The target was a fungal DNA-directed RNA polymerase subunit: MFFLKDLSLNLTLHPSFFGPQMDQYLREKLLSDVEGTCTGQFGYIVCVLDSMNIDVGKGRIIPSTGMAEFEVKYRAVVWKPFKGEVVDAVVTTVNKMGFFADVGPLSVFVSTHLIPSDMKFNPSANPPAYVSPDENIEKGSRVRLKIVGTRTDVNEIYAIGSIKEDYLGPSPM

The starting design was a 76-residue minibinder: MAAAAGSGASRRRRRRRLRRRLRRYNRRLDRLWEAMDRAFEELGDEGLEALEDDLFRFAREAKALDAEMEEIEREQ

This is the structural model for those sequences.
């Protein structure tokens, strides 16, 4: 699920960057440091909004290093998975335990016990696959899955999914 | 030919290491399978919330086993 969040980051700036280009450098460094990263608390930072108008504020000199420290406030679009959310994913790994699938930067594990019982693991397929008369799940397949659990760490989010409900499972391109 | 004998011995040592890794892999895979089966059997009619910690443990081990098999295949 996507959210707007007001965030801040402390950036340090080497004295060699003081001058008329300082604000642009700090804005570019902010984007480089935060876009595409994961915070366990707020999820994945997708993009920073209105980046050209970010006020970098006043810096302060760190006595021990001589560098300037800036508290830069910004607004971003973040994405965080929620329990019960239905998402489209791309399968990355298939084995007898189940499969892994990606939802953008998020990796989701689907246990074989959370796959419909009419889909059987075929280890002899190339690539390995879960197969039913009408459907096939292999590396690269698109699947619609329900997030049944999430766990957050400092810089990572882990998720468990299920395709064991109506309207879940392999989907056409 | 000393070089040829050294090359043969090196390949035999590699094969023995790979066999040991594969045996460990298979034991870990079997234990994971049994643990998953037991957990879902014990769940019965309860919601998946009761298995949440187990499911994340299983996912972690499944990912580690995938990585180990990729290394084994790379060295064959």
């Amino acid at each position: 699920m996507f959210f707007l969040k007001d965030l801040s980051l402390n950036l340090t700036l080497h004295p060699s960057f003081f001058g008329p280009q300082m604000d642009q450098y700090l804005r570019e460094k902010l984007l480089s440091d935060v876009e595409g990263t994961c915070t366990g608390q707020f999820g994945y930072i997708v993009c920073v909004l209105d980046s050209m108008n970010i006020d970098v504020g006043k810096g302060r000199i760190i006595p021990s290093t001589g560098m300037a420290e800036f508290e830069v406030k910004y607004r971003a679009v973040v994405w965080k998975p929620f329990k019960g959310e239905v998402v489209d994913a791309v399968v990355t790994t298939v084995n007898k335990m189940g499969f892994f699938a990606d939802v953008g930067p998020l990796s989701v594990f689907v246990s074989t016990h959370l796959i419909p019982s009419d889909m059987k693991f075929n280890p002899s397929a190339n690539p390995p696959a879960y197969v039913s008369p009408d459907e096939n799940i292999e590396k690269g397949s698109r699947v619609r899955l329900k997030i049944v659990g999430t766990r957050t760490d400092v810089n990572e989010i882990y998720a468990i999914g299920s395709i064991k409900e109506d309207y879940l499972g392999p989907s056409p391109m | 030919m000393a070089a040829a004998a050294g090359s043969g011995a090196s390949r035999r040592r590699r094969r023995r290491r790979l066999r040991r890794r594969l045996r460990r892999y298979n034991r870990r895979l079997d234990r994971l399978w049994e643990a998953m089966d037991r957990a879902f059997e014990e769940l019965g009619d309860e919601g998946l919330e009761a298995l949440e910690d187990d499911l994340f443990r299983f996912a972690r081990e499944a990912k580690a086993l995938d990585a180990e098999m990729e290394e084994i295949e790379r060295e064959q």

The site spanned target strands and adjoining loops. Binder helix 1 lay mainly against the target's Lys96, Met97 and Ser111 to Leu114, while helix 2 crossed a strand surface that included Phe100, Phe109, Val148 to Arg151, and Ile160. All structures and outcomes here were predictions, with no measured affinities behind them. Each mutant carried one binder substitution and was compared with the reference, the best design up to that point.

Leucine in place of Phe58 was expected to hurt binding. Neither side chain made a steady target contact from this helix 2 position, although binder Met36 lost its packing against target His113. The local contacts did not explain the result.

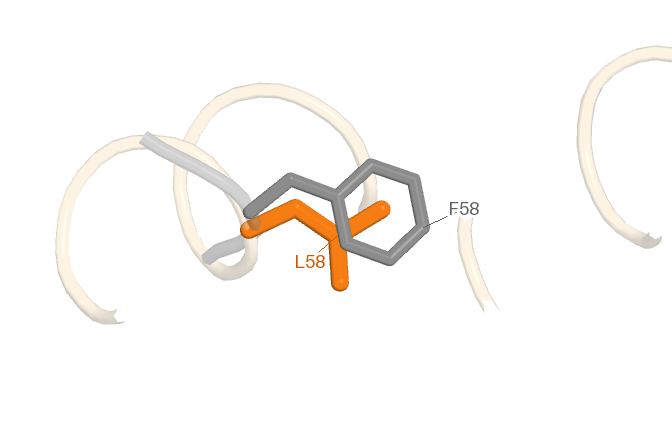
Leucine in place of binder Phe58, with the old side chain gray and the new one orange; target residues, blue in the close-ups, were too distant to draw here. The close-ups each come from a single predicted structure, whose polar contacts are dashed; the text follows the consensus of the predictions, so the two can differ.

Leucine in place of Asp66 was predicted to hurt badly. On helix 2, the aspartate had rested against target Thr93 and hydrogen-bonded to target Asn95, whereas the mutant could not be placed reliably. A leucine side chain cannot accept a hydrogen bond, which probably made it a poor partner for this polar patch.

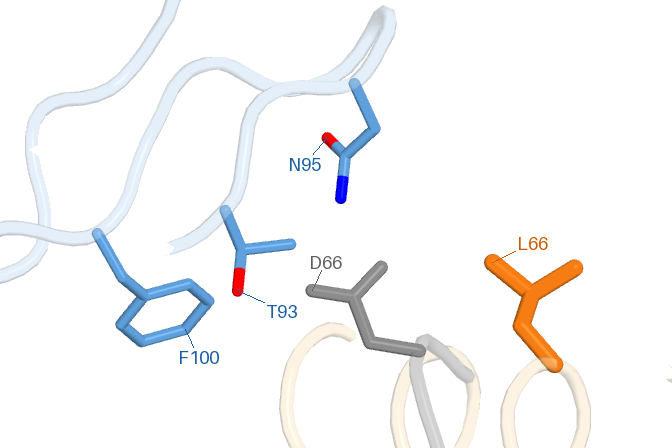
Leucine in place of binder Asp66, overlaid on the reference pose, with target Thr93, Asn95 and Phe100.

With isoleucine in place of Phe40, predicted binding suffered greatly. The helix 1 ring had covered target Ser111, His113 and Leu114, and without it the binding arrangement became uncertain. A smaller side chain branched near the backbone may have been unable to span those residues.

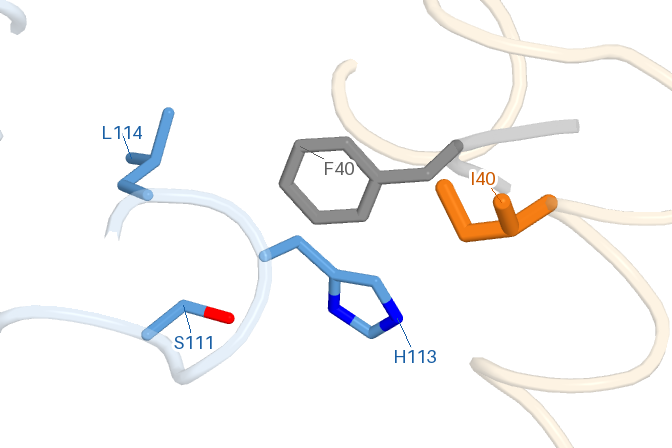
Isoleucine in place of binder Phe40, beside target Ser111, His113 and Leu114.

Lysine in place of Asp37 was expected to hurt severely. The aspartate had formed a hydrogen bond from helix 1 to target His113, and the mutant gave no dependable complex. Exchanging a short acceptor for a long, positively charged donor plausibly disrupted that pairing.

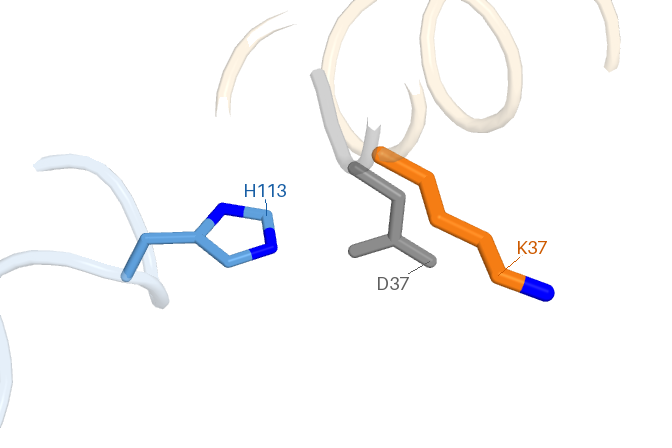
Lysine in place of binder Asp37, beside target His113.

Arginine in place of Leu55 did substantial harm to predicted binding. The leucine had packed from helix 2 against target Ile160, but no trustworthy pose emerged with arginine. The cost of burying a charge against a hydrophobic side chain offered a likely explanation.

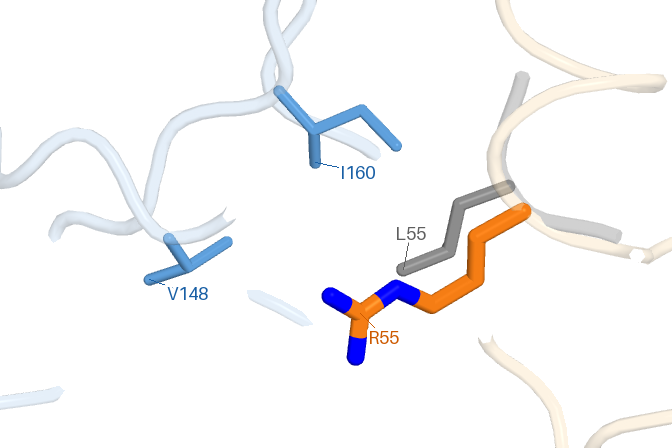
Arginine in place of binder Leu55, with target Val148 and Ile160.

Alanine in place of Glu52 was expected to hurt. The helix 2 glutamate had only grazed target Gly149, Thr150 and Arg151, and alanine kept no consistent contact. Even that light reach toward the strand may therefore have been useful.

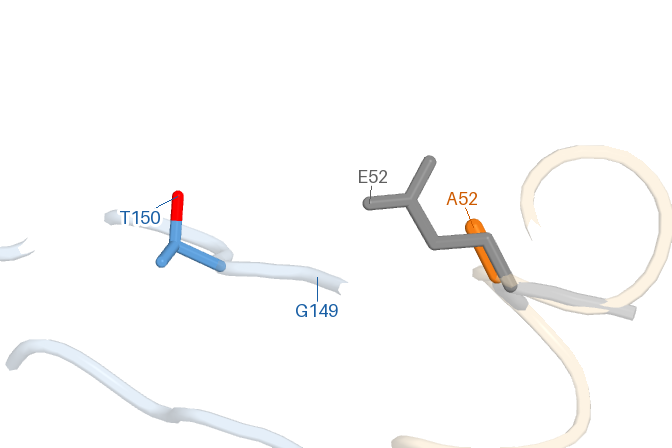
Alanine in place of binder Glu52, near target Gly149 and Thr150.

Phenylalanine in place of Asp37 was predicted to hurt considerably. The ring could not reproduce the hydrogen bond to target His113, and the binder's position was left in doubt. Together with the lysine mutant, this suggested a preference for a compact hydrogen-bond acceptor.

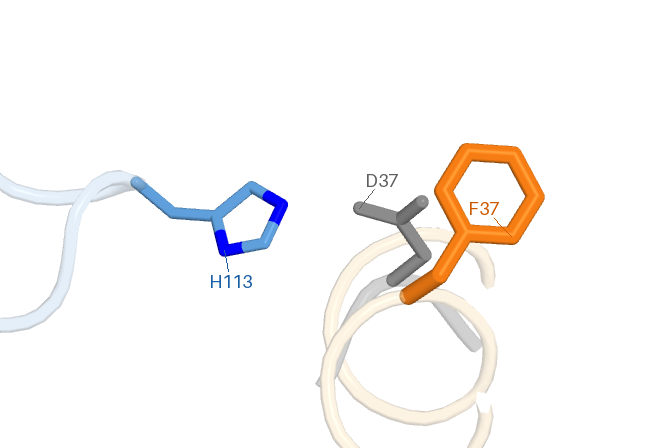
Phenylalanine in place of binder Asp37, beside target His113.

For leucine in place of Met36, the expected harm was large. Methionine had extended from helix 1 to target Met97, Ser111 and His113, while the mutant lacked a convincing placement. Both residues are hydrophobic, so methionine's flexible, unbranched shape probably mattered.

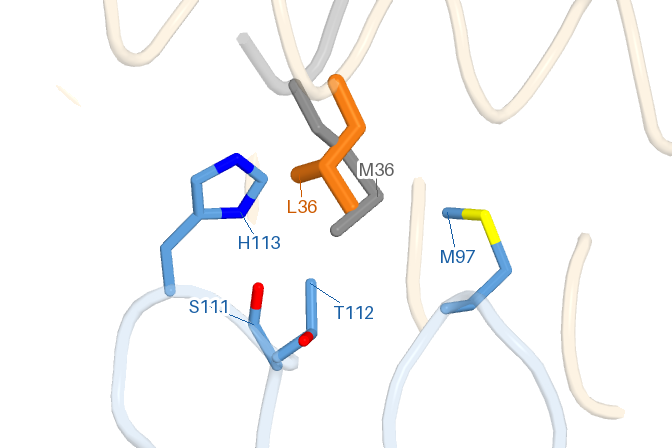
Leucine in place of binder Met36, with target Met97, Ser111, Thr112 and His113.

Tyrosine in place of Trp33 was expected to help, and this mutant became the reference. On helix 1, tyrosine retained the packing against target Lys96 and Met97 but gave up target Thr112. Elsewhere, binder Asp66 gained a hydrogen bond to target Thr93. The smaller ring may have let the helices settle more favorably while preserving an aromatic face against the loop.

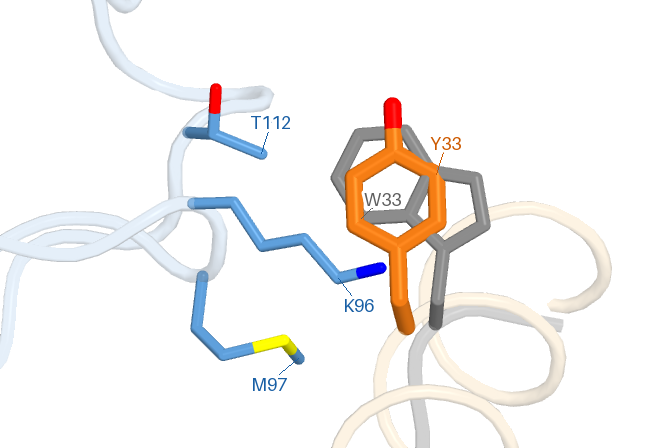
Tyrosine in place of binder Trp33, with target Lys96, Met97 and Thr112.

Aspartate in place of Glu52, made with Tyr33 retained, was expected to hurt greatly. Glutamate in this reference had brushed target Lys83 and Val148 to Arg151, whereas aspartate brushed only Arg151. Binder Ala59 gained packing with target Ile160, but binder Phe56 lost target Ala159, and binder Asp66 lost its hydrogen bond to target Asn95. With charge unchanged, shorter reach or aspartate's lower helix propensity could have been responsible.

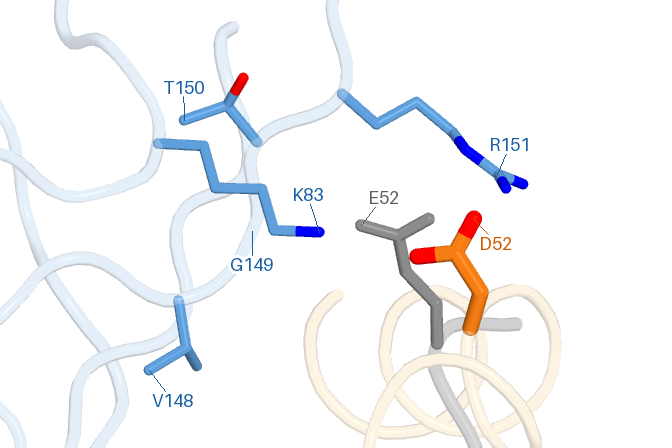
Aspartate in place of binder Glu52, with target Lys83 and Val148 to Arg151.

Phenylalanine in place of Glu52 was predicted to help and joined Tyr33 in the reference. Glutamate's glancing contacts gave way to packing against target Val148 and Gly149. Binder Asp37 also gained packing with target His113, although binder Leu29 and Ala62 lost contact with target Met97 and Phe109, respectively. Glycine leaves the strand backbone accessible to a flat ring, and phenylalanine probably covered a surface that alanine and aspartate were too short to reach.

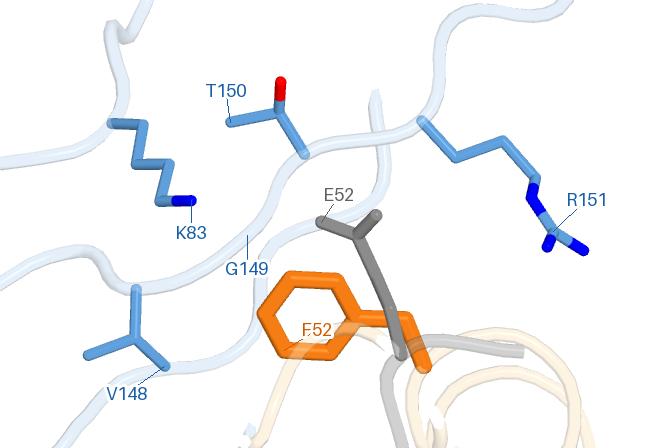
Phenylalanine in place of binder Glu52, with target Lys83 and Val148 to Arg151.

Asparagine in place of Glu70 was expected to hurt substantially. A faint contact from helix 2 to target Thr93 disappeared, binder Phe40 lost target Ser111, and binder Leu29 regained target Met97. These modest changes did not readily account for so large an effect.

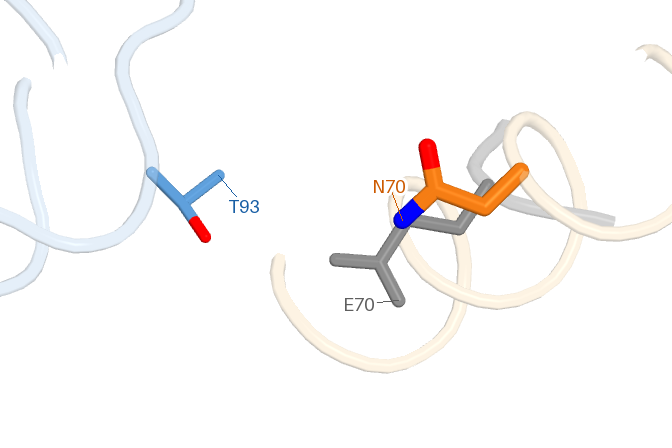
Asparagine in place of binder Glu70, near target Thr93.

With isoleucine in place of Leu55, computed binding was badly hurt. Isoleucine kept the contact with target Ile160 and added target Phe109, so lost packing was not an evident cause. Its branching near the backbone may have suited the helix poorly. Alongside the arginine result, this implied that both shape and hydrophobicity mattered.

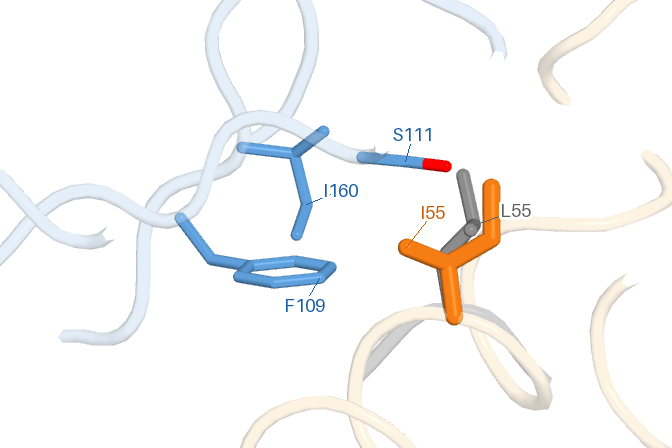
Isoleucine in place of binder Leu55, with target Phe109, Ser111 and Ile160.

Phenylalanine in place of Leu29 was predicted to hurt severely. The helix 1 ring kept leucine's contacts with target Asn95 and Lys96 and added Met97, but the binder shifted. Binder Glu49 now met target Gly149, and binder Phe52 reached target Thr150 and Arg151. Meanwhile, binder Met36 and Phe40 lost target Ser111, and binder Asp37 lost its packing with target His113. The added bulk may have levered helix 1 out of its preferred seat.

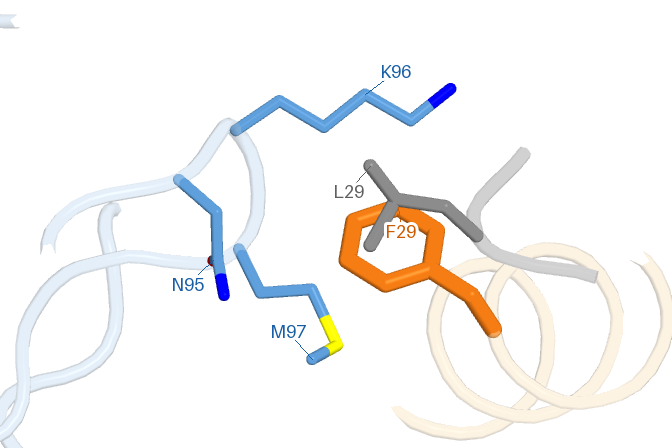
Phenylalanine in place of binder Leu29, with target Asn95, Lys96 and Met97.

Tyrosine in place of Met36 was expected to do great harm. In this reference, methionine had nestled among target Met97, Phe109, Ser111 and His113, and the mutant yielded no reliable arrangement. Like leucine, the rigid ring seemed ill suited to a space occupied by a slender, flexible chain.

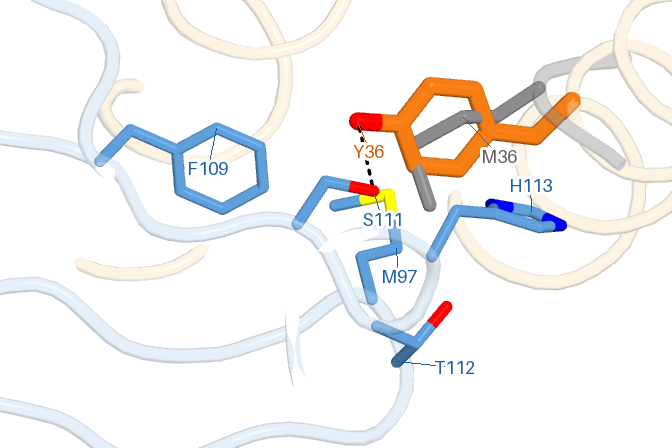
Tyrosine in place of binder Met36, with target Met97, Phe109 and Ser111 to His113.

The best design carried tyrosine in place of Trp33 and phenylalanine in place of Glu52, which together were expected to help greatly relative to the start. Its interface was modelled with confidence, and its sequence was: MAAAAGSGASRRRRRRRLRRRLRRYNRRLDRLYEAMDRAFEELGDEGLEALFDDLFRFAREAKALDAEMEEIEREQ

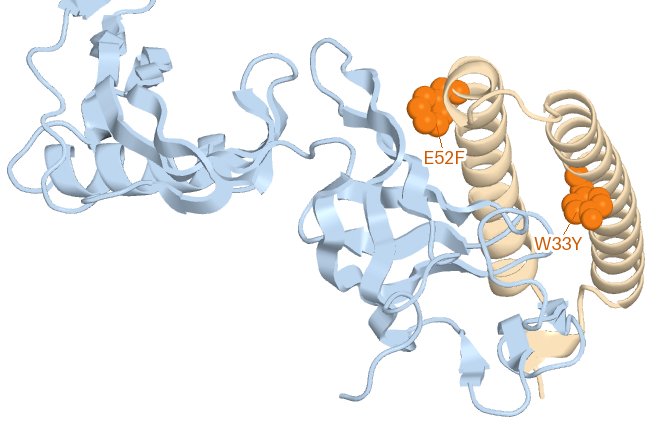
The final complex, with the target pale blue, the binder pale orange, and binder Tyr33 and Phe52 as orange spheres.

Overall, the predictions favored closely fitted hydrophobic packing supported by short polar side chains. On binder helix 1, this meant tyrosine at 33 against target Lys96 and Met97, flexible methionine at 36, phenylalanine at 40 over target Ser111, His113 and Leu114, and leucine at 29. On helix 2, it meant an aromatic ring at 52 over target Val148 and Gly149, and leucine at 55 against target Ile160. Aspartates were favored at binder positions 37 and 66, hydrogen-bonding to target His113 and to target Thr93 and Asn95, respectively. Binder Phe56 lay broadly across the strands, and binder Asp30, Glu49 and Asp53 formed salt bridges with target Lys96, Lys83 and Arg151, respectively, although none of these positions was varied.

Within the binder, the predictions disfavored replacing the hydrogen-bonding aspartates, introducing charge at 55, using isoleucine at 40 or 55, shortening residue 52, adding bulk at 29, or placing a branched or aromatic side chain at 36. They also favored keeping Phe58 and Glu70, despite little or no direct contact with the target.